Client: The site on this target sets a mixed problem: several positively charged side chains lie beside a greasy helical surface that also carries an acidic residue. A small binder has to offer negative charge, nonpolar packing and some polarity, each in the right place. The target is CysQ, the 3'(2'),5'-bisphosphate nucleotidase from Hyphomicrobiales, and the binder is a 75-residue minibinder.

Target sequence: MTQDKPLAVVPEPRQDVRELVRAAAIEAGALAMKWFRNGERTHARVWTKGKSSPVTAADVEVDKFLRGRLAIAGEDFGWLSEETVDSPERLQRRFVFVVDPIDGTRAFVEGDPRWCVSIALVDDGVPSIAVVHAPALRMTHEAVANGEALLNGQPVRVSQASSLVKARVAAPRFLLDALTAADTQIRPVAKIPSLAHRFCRLADGSLDAALASANANDWDIAAAHLIVERAGGKLSDLDGTAPRYNQASTTHGRLFAAPAEGFVCMLSEVRRALGLPDNELTATEPVPSNRESAPP

Starting binder sequence: MKYGFDPDDLEAQIAFIKKIVKNFAKTGELSEDELEFLKQVGADEDNDELIDALMKASHKYLDPSQRKKFVAKIV

The predicted pose of the binder on its target:
């Protein structure tokens, strides 16, 4: 039952691969910027994949660029990308690049600068190199196993929040509505459309907690997860279990990230506010005063 | 069509959301198909129209106790 474990410790990654990933992310961002129009709809051809998810010519071209660029690391690396048809071959690889060429494609289409290129190197299911590059914001978050989280080359850390009271919480609208209805006294922050960037903003202390709806994929979270951990935070599902990557299924349930020091308490408050039953991880936390009179 | 309408038909989806929430207000129950559909709606952070319909219906047809139980099932 107890599932609250941090990311496993992995060896330091090769320095040349770290340098390659950083360069690839920045170059990919510059490529995507050729189509992005701040405050205006993109020039890129847009169509729909699946139910209603937009994809653009930029997504495809950036994916193609990144696949070629990262191939320099060697033949033994697997590939998992939102824009590449998946195959089971990656399940036999120790090292897998996990890529979202443009995380936050709807923002990209609409001229909202809060999209990013997300690249992780996953070592046996655990991220070891991460770069999340938001070129329109001029923000690059990065980390390596056993290193510090950096924003634009400067160390960053999560906030000192340990409770939902007055916490700056970014989450999808439905989840923010639920937390507010439970009188958690959060300071809601409108959803940041790029999930990778959303979690990076928790990592750099701009947010006190972040949530995501179910069905995020490895490429949405693997890089940001390492950055959160190296910044002193934790990321888990709502049961407290940290995601593993490069598994047969790439999808994850609902996600929560917060400073590690207050994580168990804040997760307990979220679970209680959402009406989820206590579990072994959160069963001993004090009951917050958010059970006072419900709004009408 | 799994739910009796085109899955890309926004008006039909909104009508189905309202029907499910009204029925939940009366019965406290969601069928497996209804639960699957609502979880898909809630998971698509980018479909503002369906999310708005879900939020509006839950506030309109459910009292606060019912809404908490509803949210716990579909979140």
């Amino acid at each position: 039952m107890t599932q609250d474990k941090p990311l496993a410790v992995v060896p330091e990654p090769r320095q040349d691969v770290r340098e390659l990933v950083r360069a690839a992310a920045i170059e990919a961002g510059a490529l995507a910027m050729k189509w992005f129009r701040n405050g205006e709809r993109t020039h890129a051809r847009v169509w729909t994949k699946g139910k209603s998810s937009p994809v653009t010519a930029a997504d495809v071209e950036v994916d193609k660029f990144l696949r070629g660029r990262l191939a320099i690391a060697g033949e033994d690396f697997g590939w998992l990308s939102e824009e590449t048809v998946d195959s089971p071959e990656r399940l036999q690889r120790r090292f897998v690049f996990v890529v979202d060429p443009i995380d936050g494609t709807r923002a990209f289409v609409e001229g909202d600068p809060r999209w990013c290129v997300s690249i992780a190197l996953v070592d046996d299911g655990v991220p070891s190199i991460a770069v999340v590059h938001a070129p329109a914001l001029r923000m690059t978050h990065e980390a390596v196993a056993n290193g510090e989280a950096l924003l634009n080359g400067q160390p960053v850390r999560v906030s000192q929040a340990s409770s939902l009271v007055k916490a700056r919480v970014a989450a999808p609208r439905f989840l923010l509505d639920a937390l507010t209805a439970a009188d958690t006294q959060i300071r809601p922050v409108a959803k940041i459309p790029s999930l990778a960037h959303r979690f990076c903003r928790l990592a750099d202390g701009s947010l006190d907690a972040a949530l995501a709806s179910a069905n995020a994929n490895d490429w949405d979270i693997a890089a940001a997860h390492l950055i959160v951990e190296r910044a002193g935070g934790k990321l888990s599902d709502l049961d407290g279990t940290a995601p593993r990557y490069n598994q047969a299924s790439t999808t994850h349930g609902r996600l929560f990230a917060a400073p590690a020091e207050g994580f168990v308490c804040m997760l307990s408050e979220v679970r209680r506010a959402l009406g989820l039953p206590d579990n072994e991880l959160t069963a001993t936390e004090p009951v917050p005063s958010n059970r006072e009179s419900a709004p009408p | 069509m799994k739910y009796g309408f085109d899955p890309d038909d926004l008006e039909a989806q909104i009508a189905f959301i309202k029907k499910i929430v009204k029925n939940f207000a009366k019965t406290g129950e969601l069928s497996e198909d209804e639960l699957e559909f609502l979880k898909q709606v809630g998971a698509d952070e980018d479909n503002d129209e369906l999310i708005d319909a879900l939020m509006k219906a839950s506030h309109k047809y459910l009292d606060p106790s019912q809404r908490k139980k509803f949210v716990a099932k579909i979140v």

How should I read the results?

Consultant: All structures here are computer models, and whether a substitution strengthens, weakens or preserves binding is likewise computed, not measured. In the starting model, binder residues E45, D46, D48 and D52 face target residues R106, R173, K191 and R198. Binder residues L54, M55, V71, I74 and V75 pack around target F174, and binder H59 meets target D177. Each trial changes the running best.

Client: The first trial pairs D to E at position 8 with L to F at position 54. What do those positions do?

Consultant: D8 sits in a loop without a steady target contact, while L54, on helix 3, packs on target F174. The pair is expected to hurt binding, so the start remains the running best. F54 still packs on F174, and E8 only grazes K51, but M55 loses its packing on F174 and H59 loses D177. The bulkier ring at 54 may disturb its neighbors, though the trial cannot separate the two substitutions.

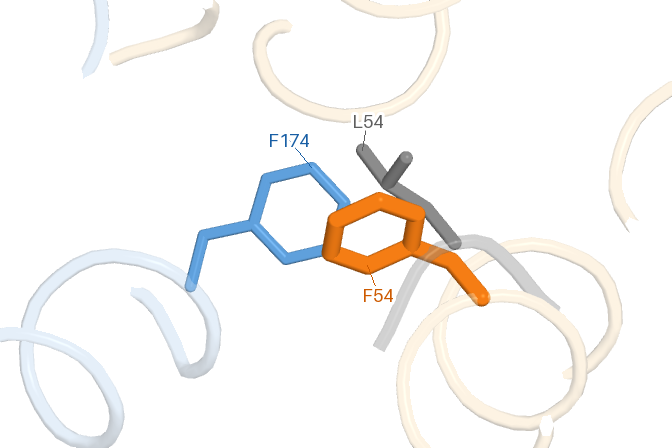
L to F at position 54 of the binder, with the old side chain in gray, the new one in orange and target residue F174 in blue. The close-ups each come from a single predicted structure, whose polar contacts are dashed; the discussion ignores those that don't recur across predictions.

Client: Next is K to F at position 68, on helix 4.

Consultant: K68 hydrogen-bonds to the backbone of target R272 and packs on G275. With phenylalanine there, the design ranks better, and F68 is carried forward. The hydrogen bond goes, the packing on G275 stays, and V71 loses its contact with F174. A likely reason is that a nonpolar side chain suits this spot better than a positive charge close to R272.

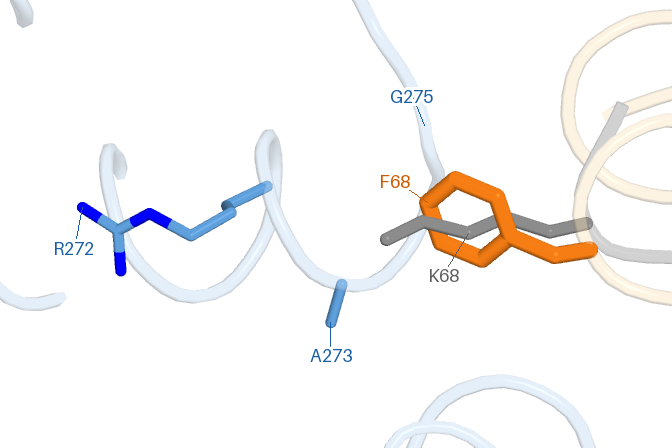
K to F at position 68 of the binder, near target residues R272, A273 and G275.

Client: What about D to E at position 48, at the R173 end of helix 3?

Consultant: D48 forms a salt bridge with target R173. Predicted binding is essentially unchanged, so D48 stays in the running best. E48 keeps the salt bridge and adds a hydrogen bond from its own backbone to R173. Both side chains carry the same negative charge, which probably explains the tie.

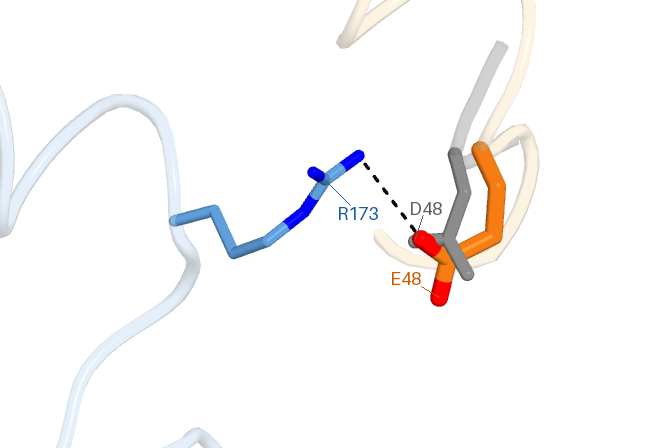
D to E at position 48 of the binder, facing target residue R173.

Client: Then M to Y at position 55, also on helix 3.

Consultant: M55 packs on target R173, F174 and D177, in the middle of the contact surface. The modelled interface deteriorates severely, and M55 is kept. The model cannot place Y55 with confidence, so its new contacts are unknown. Tyrosine's larger, more rigid side chain may simply not fit.

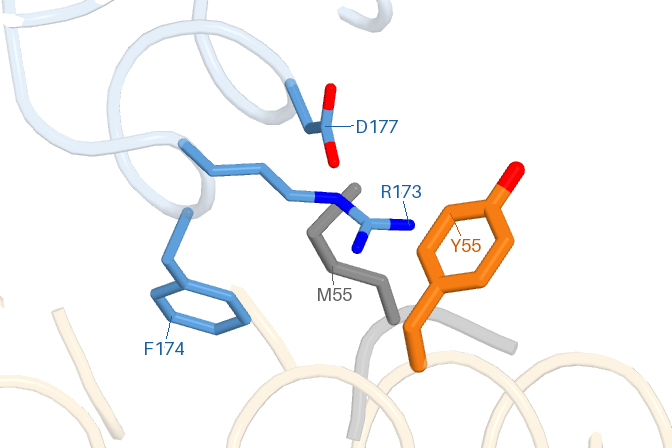
M to Y at position 55 of the binder, near target residues R173, F174 and D177.

Client: One helical turn further on, the trial is H to N at position 59.

Consultant: H59 hydrogen-bonds to target D177 and packs against it. The substituted design is predicted to bind far worse, so H59 remains. N59 has no steady contact with the target. Asparagine is polar too, but smaller, and it may fall short of D177.

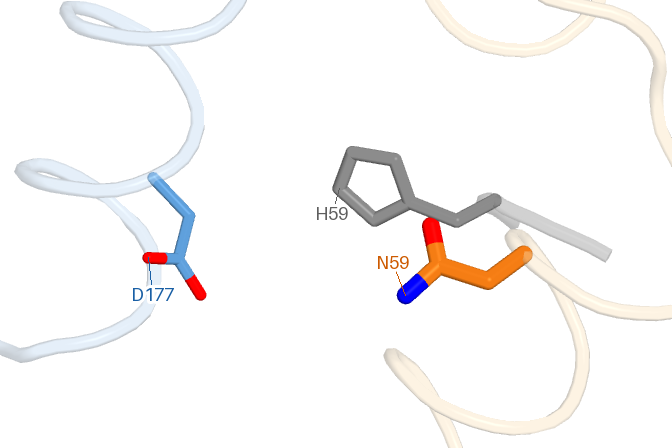
H to N at position 59 of the binder, opposite target residue D177.

Client: Now two together: Q to E at position 40, on helix 2, and R to Y at position 67, on helix 4.

Consultant: Q40 has no steady target contact, and R67 just brushes A181. Together the substitutions are expected to help, and both E40 and Y67 join F68 in the running best. Y67 packs on target F174 and A181 and hydrogen-bonds to D177, whereas E40 makes only a marginal contact with K51. Elsewhere, D44 gains a hydrogen bond to S52 and V71 packs on L274. Tyrosine can offer both an aromatic surface and a polar group, which plausibly suits this mixed patch, but the benefit cannot be assigned to either substitution alone.

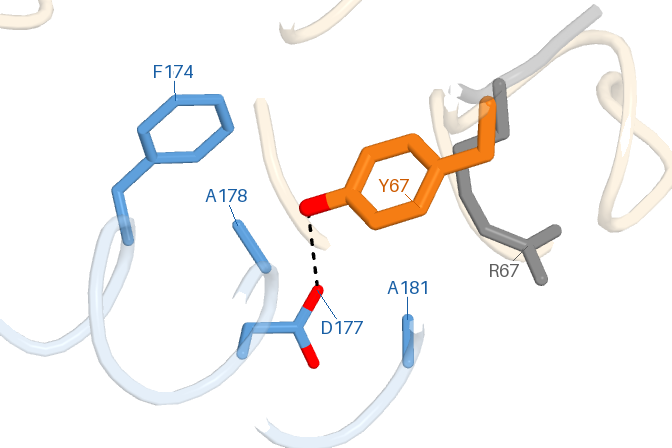
R to Y at position 67 of the binder, near target residues F174, D177, A178 and A181.

Client: What happens with K to A at position 73, later in helix 4?

Consultant: K73 has no steady contact with the target. The design ranks about level with the running best, which keeps K73. A73 makes no steady contact either, consistent with a position that matters little to the interface.

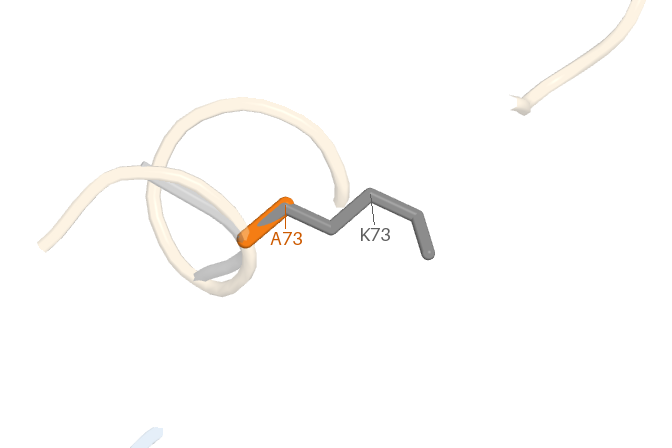
K to A at position 73 of the binder, with no target residue close enough to be drawn.

Client: The next trial returns to helix 3 with D to N at position 48 and L to A at position 54.

Consultant: In the running best, D48 has its salt bridge with target R173 plus a backbone hydrogen bond to it, and L54 packs on F174. Predicted binding is much weaker with the pair, so neither is adopted. N48 loses R173 and only skims R106 and K191. A54 still touches F174, while Y67 gives up F174 and A181 for packing on D177. Asparagine lacks the negative charge that pairs with arginine, and alanine offers less nonpolar surface, but the damage cannot be divided between them.

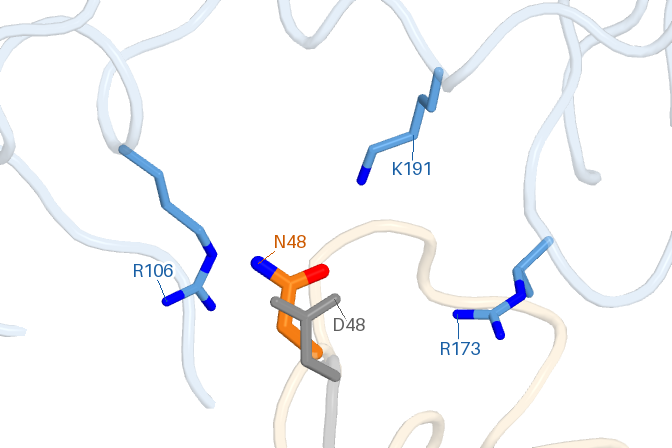
D to N at position 48 of the binder, near target residues R106, R173 and K191.

Client: And L to I at position 54, by itself?

Consultant: L54 is still packing on target F174. Isoleucine there ranks far worse, and leucine stays. I54 hardly meets F174, D48 loses both its links to R173, and Y67 loses F174, although I51 and V75 gain packing on F174. Leucine and isoleucine are equally greasy and similar in size, so side-chain shape is the likelier issue.

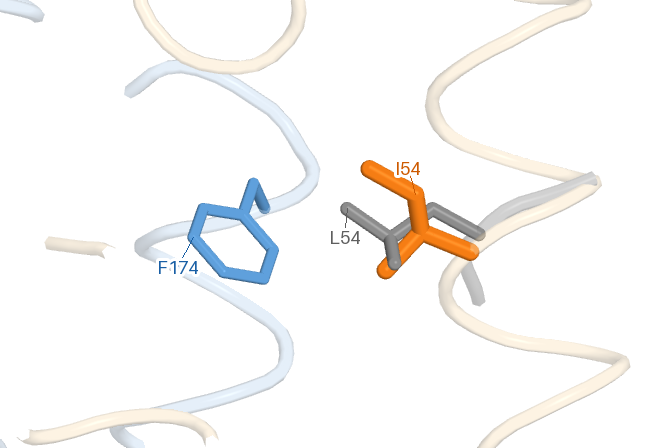
L to I at position 54 of the binder, beside target residue F174.

Client: Two acidic positions change next: E to R at position 45, in a loop, and D to M at position 52, on helix 3.

Consultant: E45 is among the busiest residues. It packs on target P172, K191 and S213, forms a salt bridge with R198, hydrogen-bonds to S213 and its backbone, and makes a backbone hydrogen bond to K191. D52 has a salt bridge with R173. The modelled interface worsens drastically, and both acids are retained. Neither new side chain is placed confidently. Putting positive charge near K191 and R198, and removing negative charge near R173, probably both count against the design, but their shares are unknown.

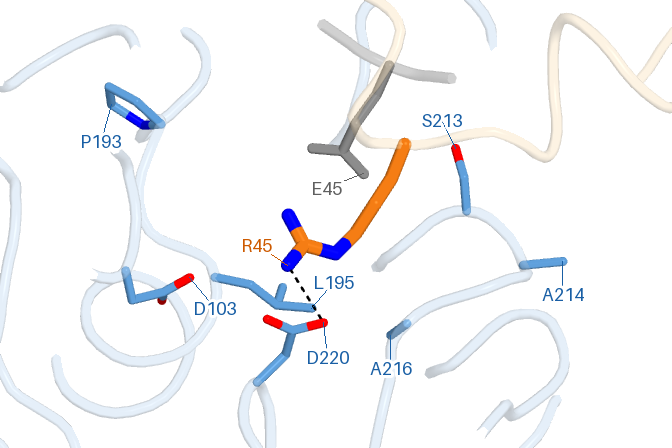
E to R at position 45 of the binder, with target residues D103, P193, L195, S213, A214, A216 and D220 drawn.

Client: What does F to L at position 70, on helix 4, do?

Consultant: F70 has no steady target contact. Predicted binding is nonetheless stronger with leucine, so L70 joins E40, Y67 and F68 in the running best. L70 does not touch the target either. Y67 gains packing on D177, while G42 and D44 lose hydrogen bonds and E45 loses one of its own to S213. The contacts do not explain this gain.

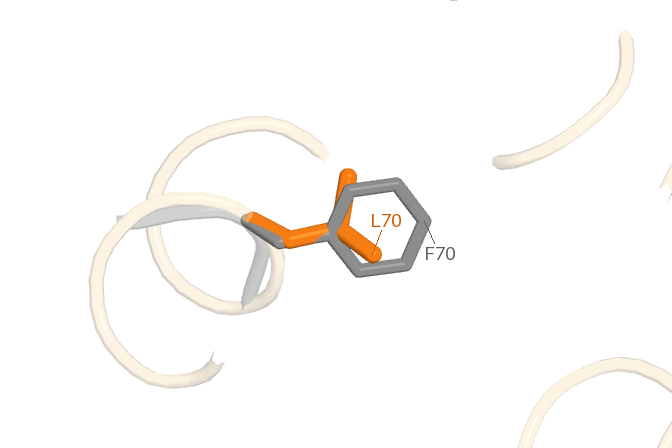
F to L at position 70 of the binder, with no target residue close enough to be drawn.

Client: The following trial joins D to N at position 8 with A to P at position 72, near the end of helix 4.

Consultant: D8 still lacks a steady contact, and A72 packs on target G275. The pair is predicted to bind worse, and the running best is unchanged. N8 makes no steady contact, while P72 keeps G275 and adds L274. V75 trades R254 for F174 and L175. More packing does not bring a better prediction here; proline often fits poorly within a helix, which may be the cost.

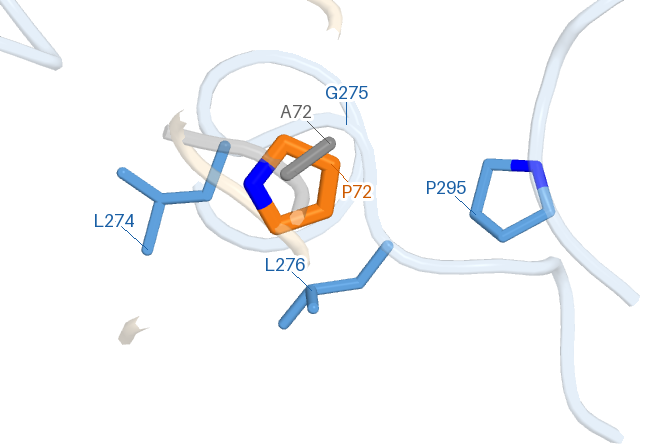
A to P at position 72 of the binder, near target residues L274, G275, L276 and P295.

Client: And A to P at position 72 without the change at position 8?

Consultant: A72 starts from the same packing on G275. This version also ranks worse, so A72 remains. P72 again touches L274 and G275, and G42 regains its backbone hydrogen bond to S213, but Y67 loses D177 and V75 loses L274. The proline alone is thus enough to lower the prediction, in keeping with a strained helix.

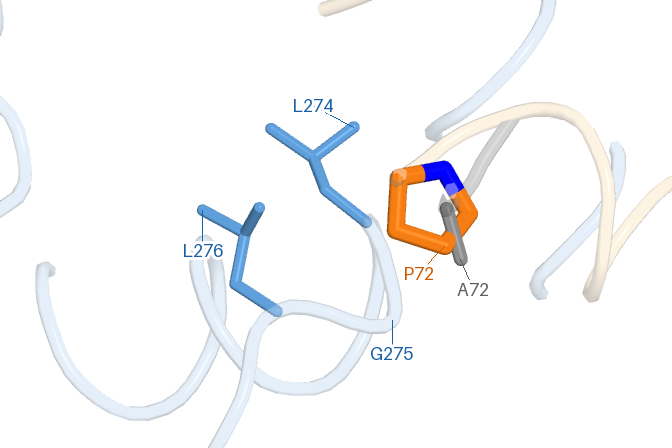
A to P at position 72 of the binder, tried alone, near target residues L274, G275 and L276.

Client: Finally, M to I at position 55?

Consultant: M55 packs on target R173, F174 and D177. The prediction barely moves, and M55 is retained. I55 packs on the same three residues, so another mid-sized nonpolar side chain seems to do the same job.

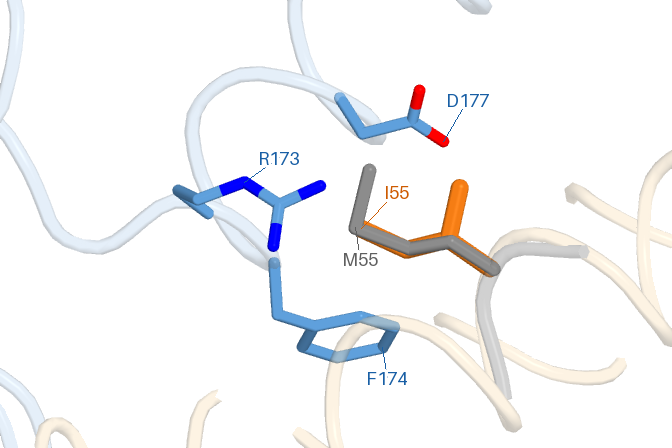
M to I at position 55 of the binder, near target residues R173, F174 and D177.

Client: Which design stands at the end?

Consultant: The overall best carries Q to E at position 40, R to Y at position 67, K to F at position 68 and F to L at position 70. It ranks far better than the start, and its interface is modelled with confidence.

Final binder sequence: MKYGFDPDDLEAQIAFIKKIVKNFAKTGELSEDELEFLKEVGADEDNDELIDALMKASHKYLDPSQYFKLVAKIV

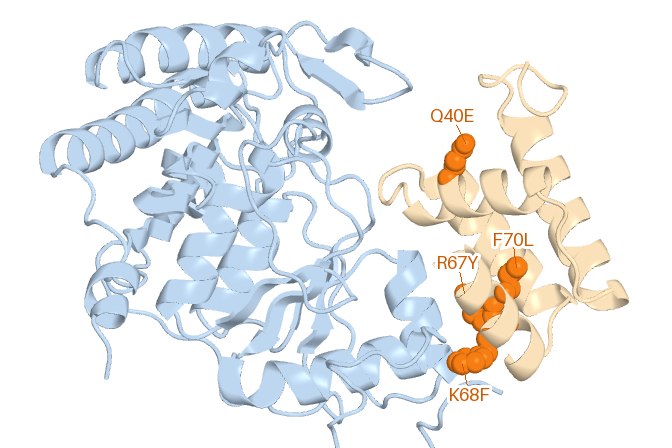
The whole final complex, with the target in pale blue, the binder in pale orange and the side chains that differ from the start as orange spheres.

Client: So what does this target want from a binder?

Consultant: The predictions favor three zones. Facing target R106, R173, K191 and R198, they favor acids at binder positions 45, 46, 48 and 52. At 48, aspartate and glutamate do equally well; asparagine appears only in a losing pair, as do the replacements at 45 and 52, and 46 is never varied.

Around target F174, they favor leucine at 54 and a mid-sized nonpolar residue at 55, where methionine and isoleucine tie and tyrosine fares far worse. Being greasy is not enough at 54, since isoleucine alone does badly.

Near target D177, they favor histidine over asparagine at 59. Tyrosine at 67 makes fitting contacts, though its benefit is tested only alongside Q to E at position 40. On helix 4, phenylalanine at 68 is favored over lysine, and alanine at 72 over proline.

The things to avoid are lost negative charge beside the arginines, a badly shaped side chain against F174, and proline at 72. Leucine at 70 is a reminder that a residue can matter to the prediction without touching the target, for reasons the contacts leave open.